The target was a calcium binding protein from Streptomycetaceae.

Target sequence: MRALGRAELEALIAEATVDAYGEDEELTGLFTMIEESLAVPFGTTVLGVEVIVRGVDLAQDGRIVALCSRGTARQRIGILELPMPTPAPDGVEWIEAYRHWSR

Starting nanobody, numbered sequentially along the chain: EVQLVESGGGLVQAGGSLRLSCAASGFKDFFSLMGWYRQAPGKQRVVVASISSSGYIIYPDSVKGRFTISRDNAKNTVYLQMNSLKPEDTAVYYCAKMGFIGGREDDHWGQGTQVTVSS

Structure prediction before any mutation:
């Protein structure tokens, strides 16, 4: 996925936050677009260890997190801290919209 | 087939309480962000509470402190405890997947449960 420009990212944010009142509802809109659009499962490497991303969730502190596994081990990693593989999965543009929105 | 079934509505006096339940069936995974909407006569549906699988919760100011959302992921069930009810809370209450409510998302609504609060 090539890098998106500001206008493209702002258009994605606008789509995700239609009818949102306040930052909490905007967050849920962005989360919903990631959950529906990000192609899971996919593999990626974190600190030299391969993990499988199986989904996303909204953590109690309001961060969007990736639900990661390696064998029977499970860990939640902030979606903005997760390295994307090459090639990136479909739907990563919504992660970039979230990144832009969260600045 | 995914189905969401609301229950627990009824007629109650102002100041009273009701507990709504939303049972989900017919799918492999419970939706990660669930919640309750309400629709008063002649008004648009509005969100009254949402909860993620991890327990991220939102209430609008109109119900904050009076309503409590919870969920039991093992039973695929979402609850809304409504206290200190006011006539303004009279509406049909719907359980749904939260976030973007497009046309196809209407297939994931329940039939609604009527809550009527008399003064």
């Amino acid at each position: 996925m090539r890098a998106l420009g500001r206008a493209e990212l702002e258009a994605l944010i606008a789509e995700a936050t239609v009818d949102a009142y306040g930052e909490d509802e905007e967050l849920t809109g962005l989360f919903t677009m990631i959950e529906e659009s990000l192609a899971v499962p996919f593999g990626t490497t974190v600190l030299g260890v391969e993990v499988i991303v199986r989904g996303v969730d909204l953590a109690q502190d309001g961060r969007i997190v990736a639900l990661c596994s390696r064998g029977t081990a499970r860990q939640r990693i902030g979606i903005l801290e997760l390295p994307m593989p090459t090639p990136a999965p479909d739907g990563v543009e919504w992660i970039e919209a979230y990144r832009h929105w969260s600045r | 087939e995914v189905q969401l079934v609301e229950s627990g509505g009824g007629l109650v006096q102002a100041g009273g309480s009701l507990r709504l339940s939303c049972a989900a069936s017919g799918f492999k995974d419970f939706f990660s962000l669930m919640g309750w909407y309400r629709q008063a006569p002649g008004k648009q549906r509005v969100v009254v509470a949402s909860i993620s699988s991890s327990g991220y919760i939102i209430y609008p100011d109109s119900v904050k402190g009076r309503f409590t959302i919870s969920r039991d992921n093992a039973k695929n069930t979402v609850y809304l405890q409504m206290n200190s009810l006011k006539p303004e809370d009279t509406a049909v209450y719907y359980c749904a997947k939260m976030g973007f409510i497009g046309g196809r998302e209407d297939d994931h609504w329940g039939q609604g449960t009527q809550v009527t609060v008399s003064s």

All structures here were modeled, so every effect on binding is a prediction rather than a measurement.

## Design 1: positions 54 and 58

Changing the binder's serine 54 to lysine and isoleucine 58 to threonine was predicted to be strongly deleterious. In CDR2, Ser54 had hydrogen-bonded to target Asp57, Gln60 and Arg76, while Ile58 had rested against target Asp24. The variant could not be placed reliably, but a long cation may have fitted poorly beside that arginine.

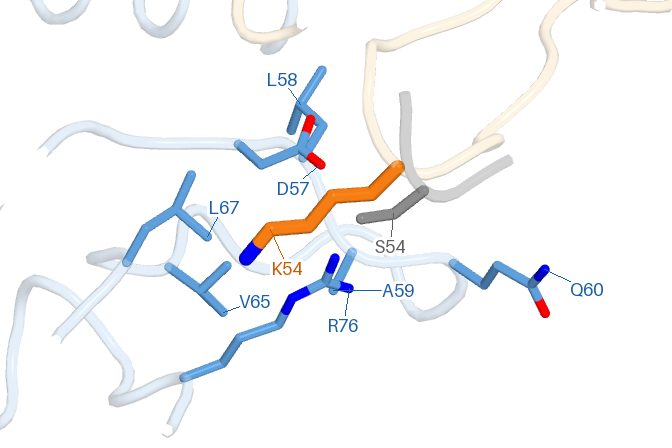
Serine 54 (gray) to lysine (orange), overlaid on the earlier pose, with target Asp57, Gln60 and Arg76 in blue. Throughout, dashed lines are the polar contacts of just the one model drawn; the text counts only contacts that most of the models share.

## Design 2: positions 56 and 58

Tyrosine 56 to proline with isoleucine 58 to leucine was also predicted to be strongly deleterious. Binder Tyr56 had lain against target Leu27, Leu58, Gln60 and Gly62 and hydrogen-bonded to Asp24. No dependable pose emerged, plausibly because proline removed that broad surface and constrained the CDR2 backbone.

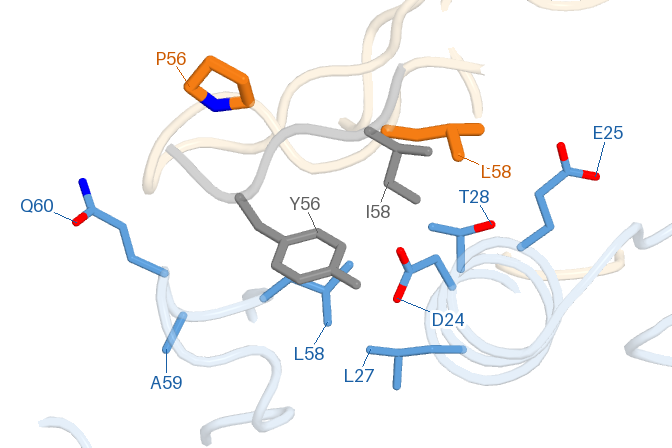
Tyrosine 56 to proline and isoleucine 58 to leucine, overlaid on the earlier pose near target Asp24, Leu27 and Leu58.

## Design 3: positions 32 and 100

Serine 32 to isoleucine with phenylalanine 100 to tyrosine was predicted to be neutral, so the start remained the running best. Target Glu35 lost its hydrogen bond with binder Ser32 and its salt bridge with binder Lys97. A new backbone hydrogen bond from binder Gly99 to target Thr32 may have compensated. Either ring at position 100 only grazed the target.

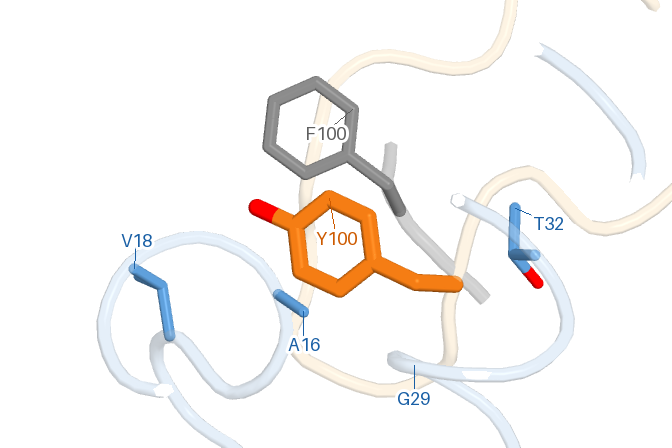
Phenylalanine 100 to tyrosine, with target Ala16, Val18, Gly29 and Thr32.

## Design 4: positions 28 and 99

Lysine 28 to threonine with glycine 99 to arginine was predicted to be beneficial, and this became the running best. In CDR3, Arg99 formed a salt bridge with target Glu36, where glycine had merely brushed Thr32. Binder position 28 made no lasting contact either way, leaving arginine the likelier contributor. Binder Ser53 also gained a hydrogen bond to target Asp57, although some bonds to target Glu35 and Gln60 disappeared.

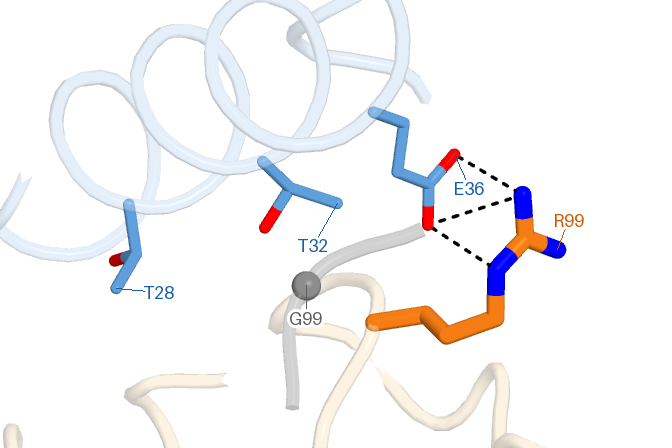
Glycine 99 to arginine, with target Thr28, Thr32 and Glu36.

## Design 5: positions 32 and 102

A strongly beneficial effect was predicted for serine 32 to lysine with glycine 102 to arginine, and both were carried forward. In CDR1, Lys32 kept serine's contact with target Phe31 but gave up hydrogen bonds to Glu35 and Asp57. Binder Arg102 settled against target Asp19, and binder Lys97 regained salt bridges to target Glu35 and Glu36. Extra positive charge probably suited this acidic surface, though neither substitution was tested alone.

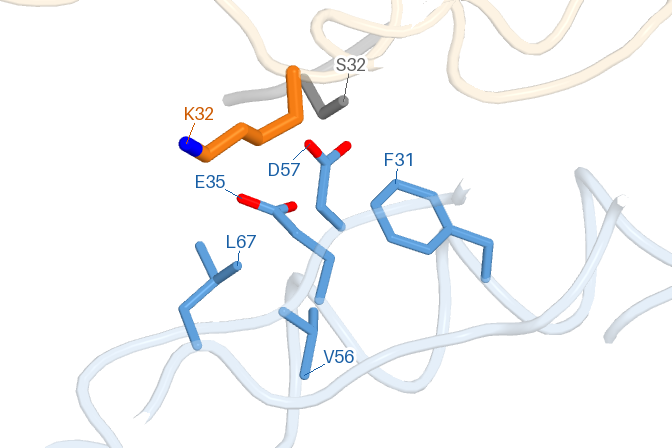
Serine 32 to lysine, with target Phe31, Glu35 and Asp57.

## Design 6: positions 54 and 58

Serine 54 to tryptophan with isoleucine 58 to arginine was predicted to be highly deleterious. The binder's small serine had fitted against target Ala59 while bonding to Asp57 and Arg76. No trustworthy pose was found. As with lysine, bulk at position 54 was a possible cause, but binder position 58 changed both times.

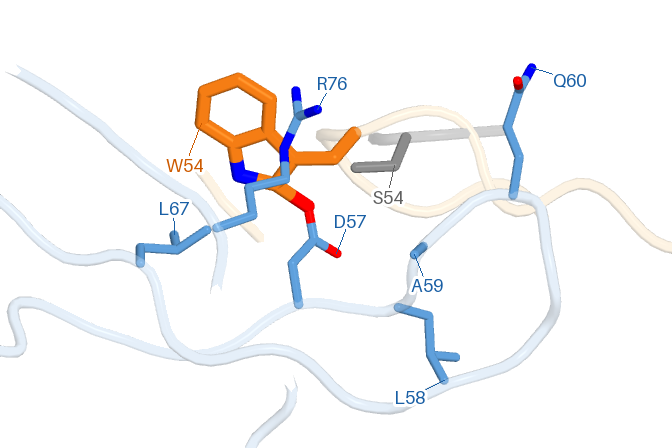
Serine 54 to tryptophan, with target Asp57, Ala59 and Arg76.

## Design 7: positions 98 and 101

Methionine 98 to isoleucine with isoleucine 101 to serine was predicted to be beneficial, giving a new running best. Binder position 98 still only skimmed target Thr32, but Ser101 lay against target Ala16, whereas isoleucine had met Glu25. The backbone of binder Phe100 gained hydrogen bonds with that of target Val18 and Asp19, while binder Arg99 lost one to target Thr32. The pair apparently let CDR3 settle into a better arrangement.

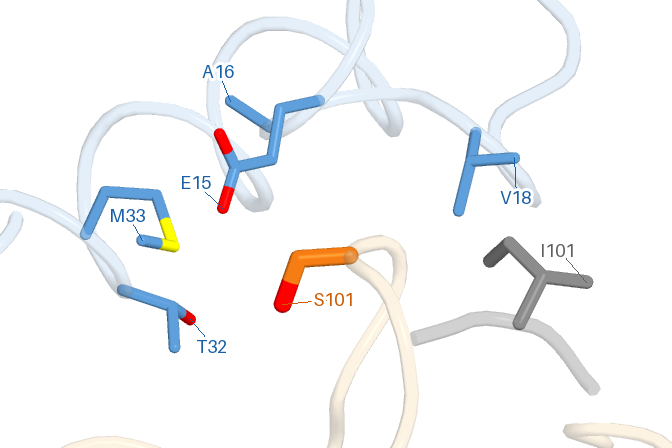
Isoleucine 101 to serine, with the old binder overlaid on the new pose near target Ala16 and Val18.

## Design 8: positions 32 and 56

The prediction for lysine 32 to asparagine with tyrosine 56 to threonine was strongly deleterious. Binder Asn32 added hydrogen bonds to target Val56 and Asp57, but Thr56 reached only target Leu58. Binder Ser52 lost its hold on that leucine, and Ser54 its bond to target Arg76. The new polar contacts seemingly could not replace the ring's broad packing.

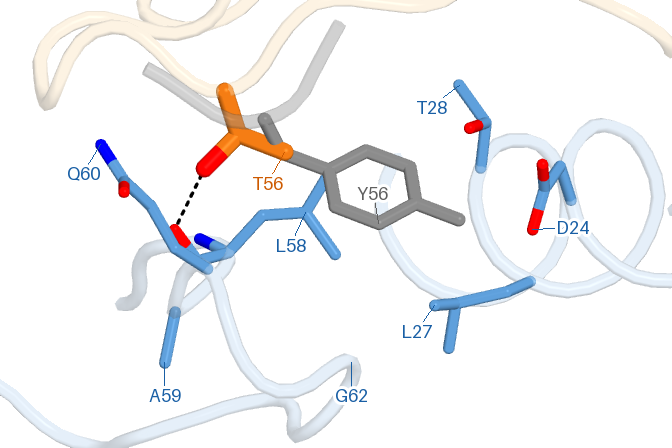
Tyrosine 56 to threonine, with target Asp24, Leu27, Leu58 and Gln60.

## Design 9: positions 53 and 100

Serine 53 to glycine with phenylalanine 100 to tyrosine was predicted to be severely deleterious. Binder Gly53 still bonded to target Asp57, now through its backbone. Binder Tyr100 kept contact with target Glu25 and Thr28 but lost the backbone pairing with Val18 and Asp19. That loss or a more flexible CDR2 could have been responsible.

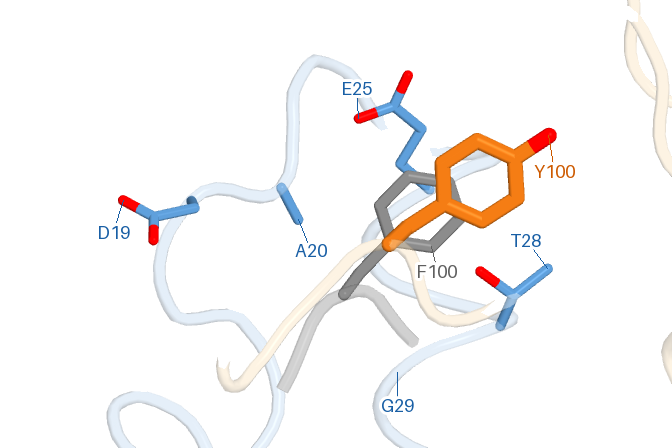
Phenylalanine 100 to tyrosine, with target Asp19, Ala20, Glu25 and Thr28.

## Design 10: positions 52 and 53

Together, serine 52 to glutamine and serine 53 to histidine were predicted to be strongly deleterious. These binder serines had hydrogen-bonded to the target's Leu58 backbone and Asp57, respectively. The variant's placement was uncertain, but larger side chains may have kept CDR2 from approaching this target strand.

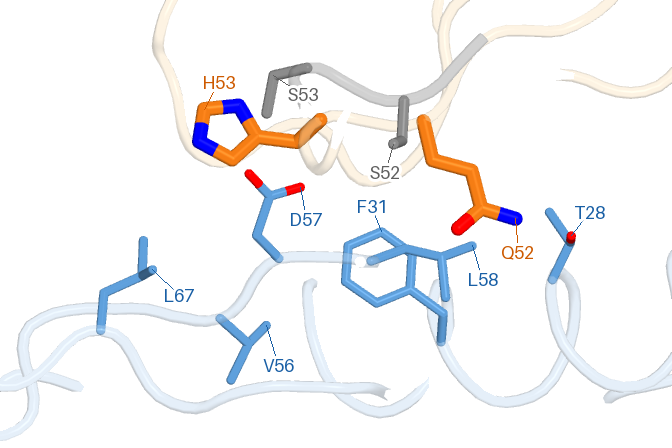
Serine 52 to glutamine and serine 53 to histidine, overlaid on the earlier pose near target Asp57 and Leu58.

## Design 11: positions 32 and 100

Lysine 32 to arginine with phenylalanine 100 to tyrosine was predicted to be deleterious. Binder Tyr100 preserved the backbone pairing this time, and Arg32 formed a salt bridge with target Asp57. However, binder Ser53 lost its bond to that aspartate, and binder Arg104 its salt bridge to target Glu36. The new arginine may have competed for a partner already in use.

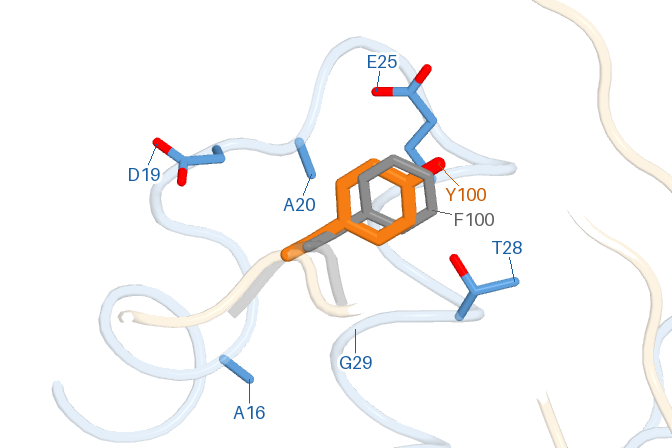
Phenylalanine 100 to tyrosine, with target Asp19, Glu25, Thr28 and Gly29.

## Design 12: positions 58 and 100

Isoleucine 58 to valine with phenylalanine 100 to serine was predicted to be neutral and was not kept. Valine preserved the contacts with target Asp24 and Glu25. Binder Ser100 abandoned phenylalanine's partners for target Thr32, Met33 and Glu36, while binder Ser101 and Arg102 engaged target Glu15. This alternative CDR3 arrangement apparently offset the losses.

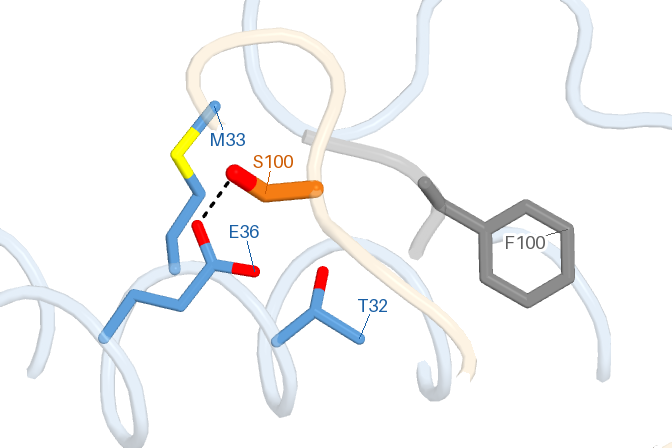
Phenylalanine 100 to serine, with the old binder overlaid on the new pose near target Thr32, Met33 and Glu36.

## Design 13: positions 100 and 101

A strongly deleterious effect was predicted for phenylalanine 100 to threonine with serine 101 to isoleucine. Binder Thr100 found no stable partner, and Ile101 returned to target Glu25. Unlike in the previous design, CDR3 seemed to lose its backbone pairing with little in exchange.

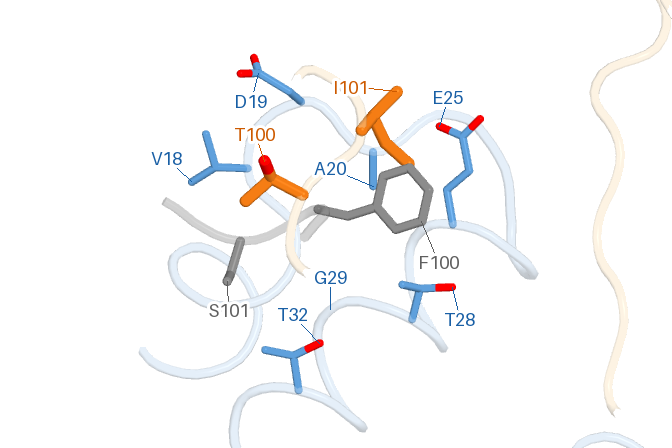
Phenylalanine 100 to threonine and serine 101 to isoleucine, with target Val18, Asp19 and Glu25.

## Design 14: positions 53 and 101

Serine 53 to alanine with serine 101 to glutamate was predicted to be highly deleterious. Binder Ala53 lacked the hydroxyl that had bonded to target Asp57. Binder Glu101 touched target Ala16, Thr32 and Met33 but brought its negative charge close to Glu36. Both the missing bond and the repulsion may have contributed.

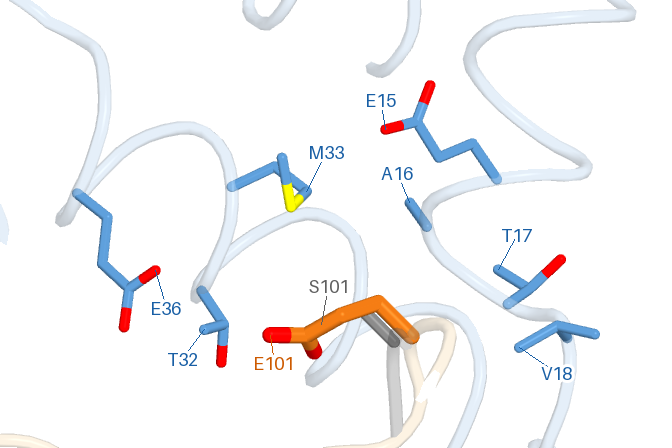
Serine 101 to glutamate, with target Ala16, Thr32, Met33 and Glu36.

## Design 15: positions 56 and 101

For tyrosine 56 to asparagine with serine 101 to tyrosine, the prediction was again strongly deleterious. Binder Asn56 reached only target Leu58 and the Ala59 backbone. Binder Tyr101 met target Glu25 instead of Ala16, and Phe100 lost its backbone bond to target Val18. Both loops appeared to fit less well.

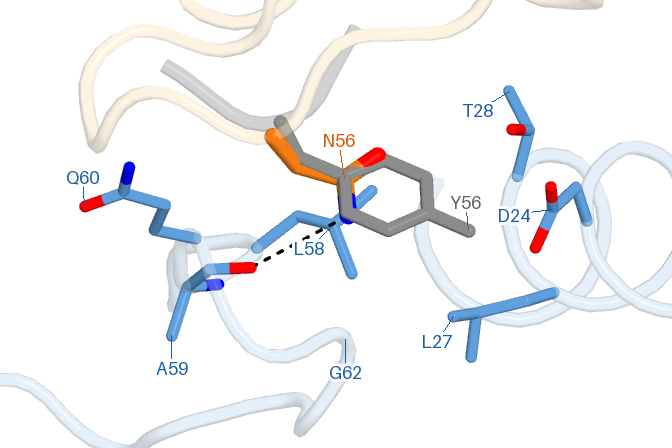
Tyrosine 56 to asparagine, with target Asp24, Leu27, Leu58 and Ala59.

## Design 16: positions 97 and 98

Lysine 97 to leucine with isoleucine 98 to histidine was predicted to be severely deleterious. Uncharged leucine could not keep the salt bridges to target Glu35 and Glu36, while binder position 98 stayed peripheral. Binder Phe100 also lost its pairing with target Val18 and Asp19, suggesting that the disturbance spread along CDR3.

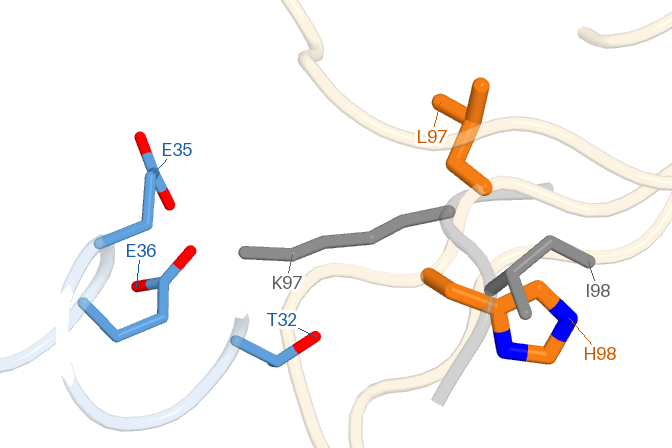
Lysine 97 to leucine and isoleucine 98 to histidine, with target Thr32, Glu35 and Glu36.

## Design 17: positions 55 and 56

Glycine 55 to arginine with tyrosine 56 to phenylalanine was predicted to be neutral, leaving the running best unchanged. Binder Arg55, like glycine, hardly met target Gln60. Binder Phe56 lost the hydrogen bond to target Asp24 but retained the ring's packing, suggesting that the ring mattered more than its hydroxyl.

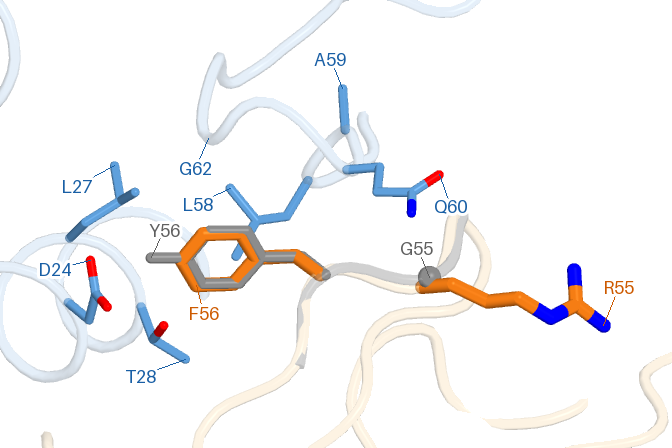
Glycine 55 to arginine and tyrosine 56 to phenylalanine, with target Asp24, Leu27, Leu58 and Gln60.

## The overall best and what the predictions favored

Design 7 was the overall best, with a confidently modeled interface and a large predicted gain over the start. It carried Thr28, Lys32, Ile98, Arg99, Ser101 and Arg102.

Final sequence: EVQLVESGGGLVQAGGSLRLSCAASGFTDFFKLMGWYRQAPGKQRVVVASISSSGYIIYPDSVKGRFTISRDNAKNTVYLQMNSLKPEDTAVYYCAKIRFSRGREDDHWGQGTQVTVSS

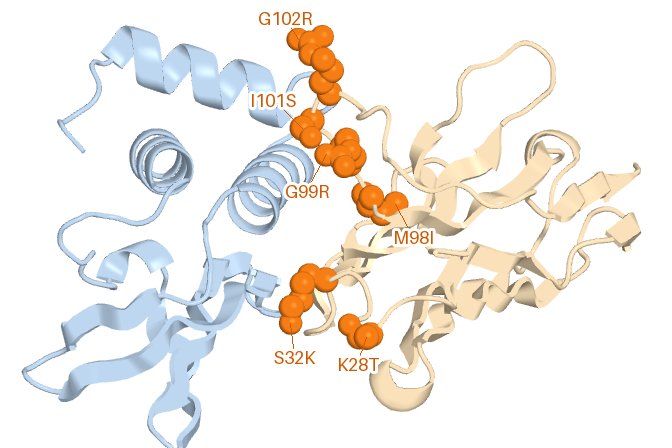
The whole final complex, with the target pale blue, the binder pale orange and side chains that differ from the start as orange spheres.

Because substitutions came in pairs, preferences at single positions remained inferences. In CDR2, the predictions favored small hydrogen-bonding serines at 52, 53 and 54 against the target strand around Asp57. They also favored an aromatic ring at binder position 56 over target Leu27 and Leu58, and isoleucine or valine at binder position 58.

Elsewhere, they favored positive charge facing the target's acidic residues: binder Lys32 and Lys97 by target Glu35, binder Lys97, Arg99 and Arg104 by target Glu36, and binder Arg102 by target Asp19. Binder Phe100 beside a small Ser101 suited backbone pairing with target Val18 and Asp19, although serine at 100 offered a comparable alternative. The predictions disfavored replacing the CDR2 serines, removing the ring at 56 or the charge at 97, and placing a bulky or acidic side chain at 101.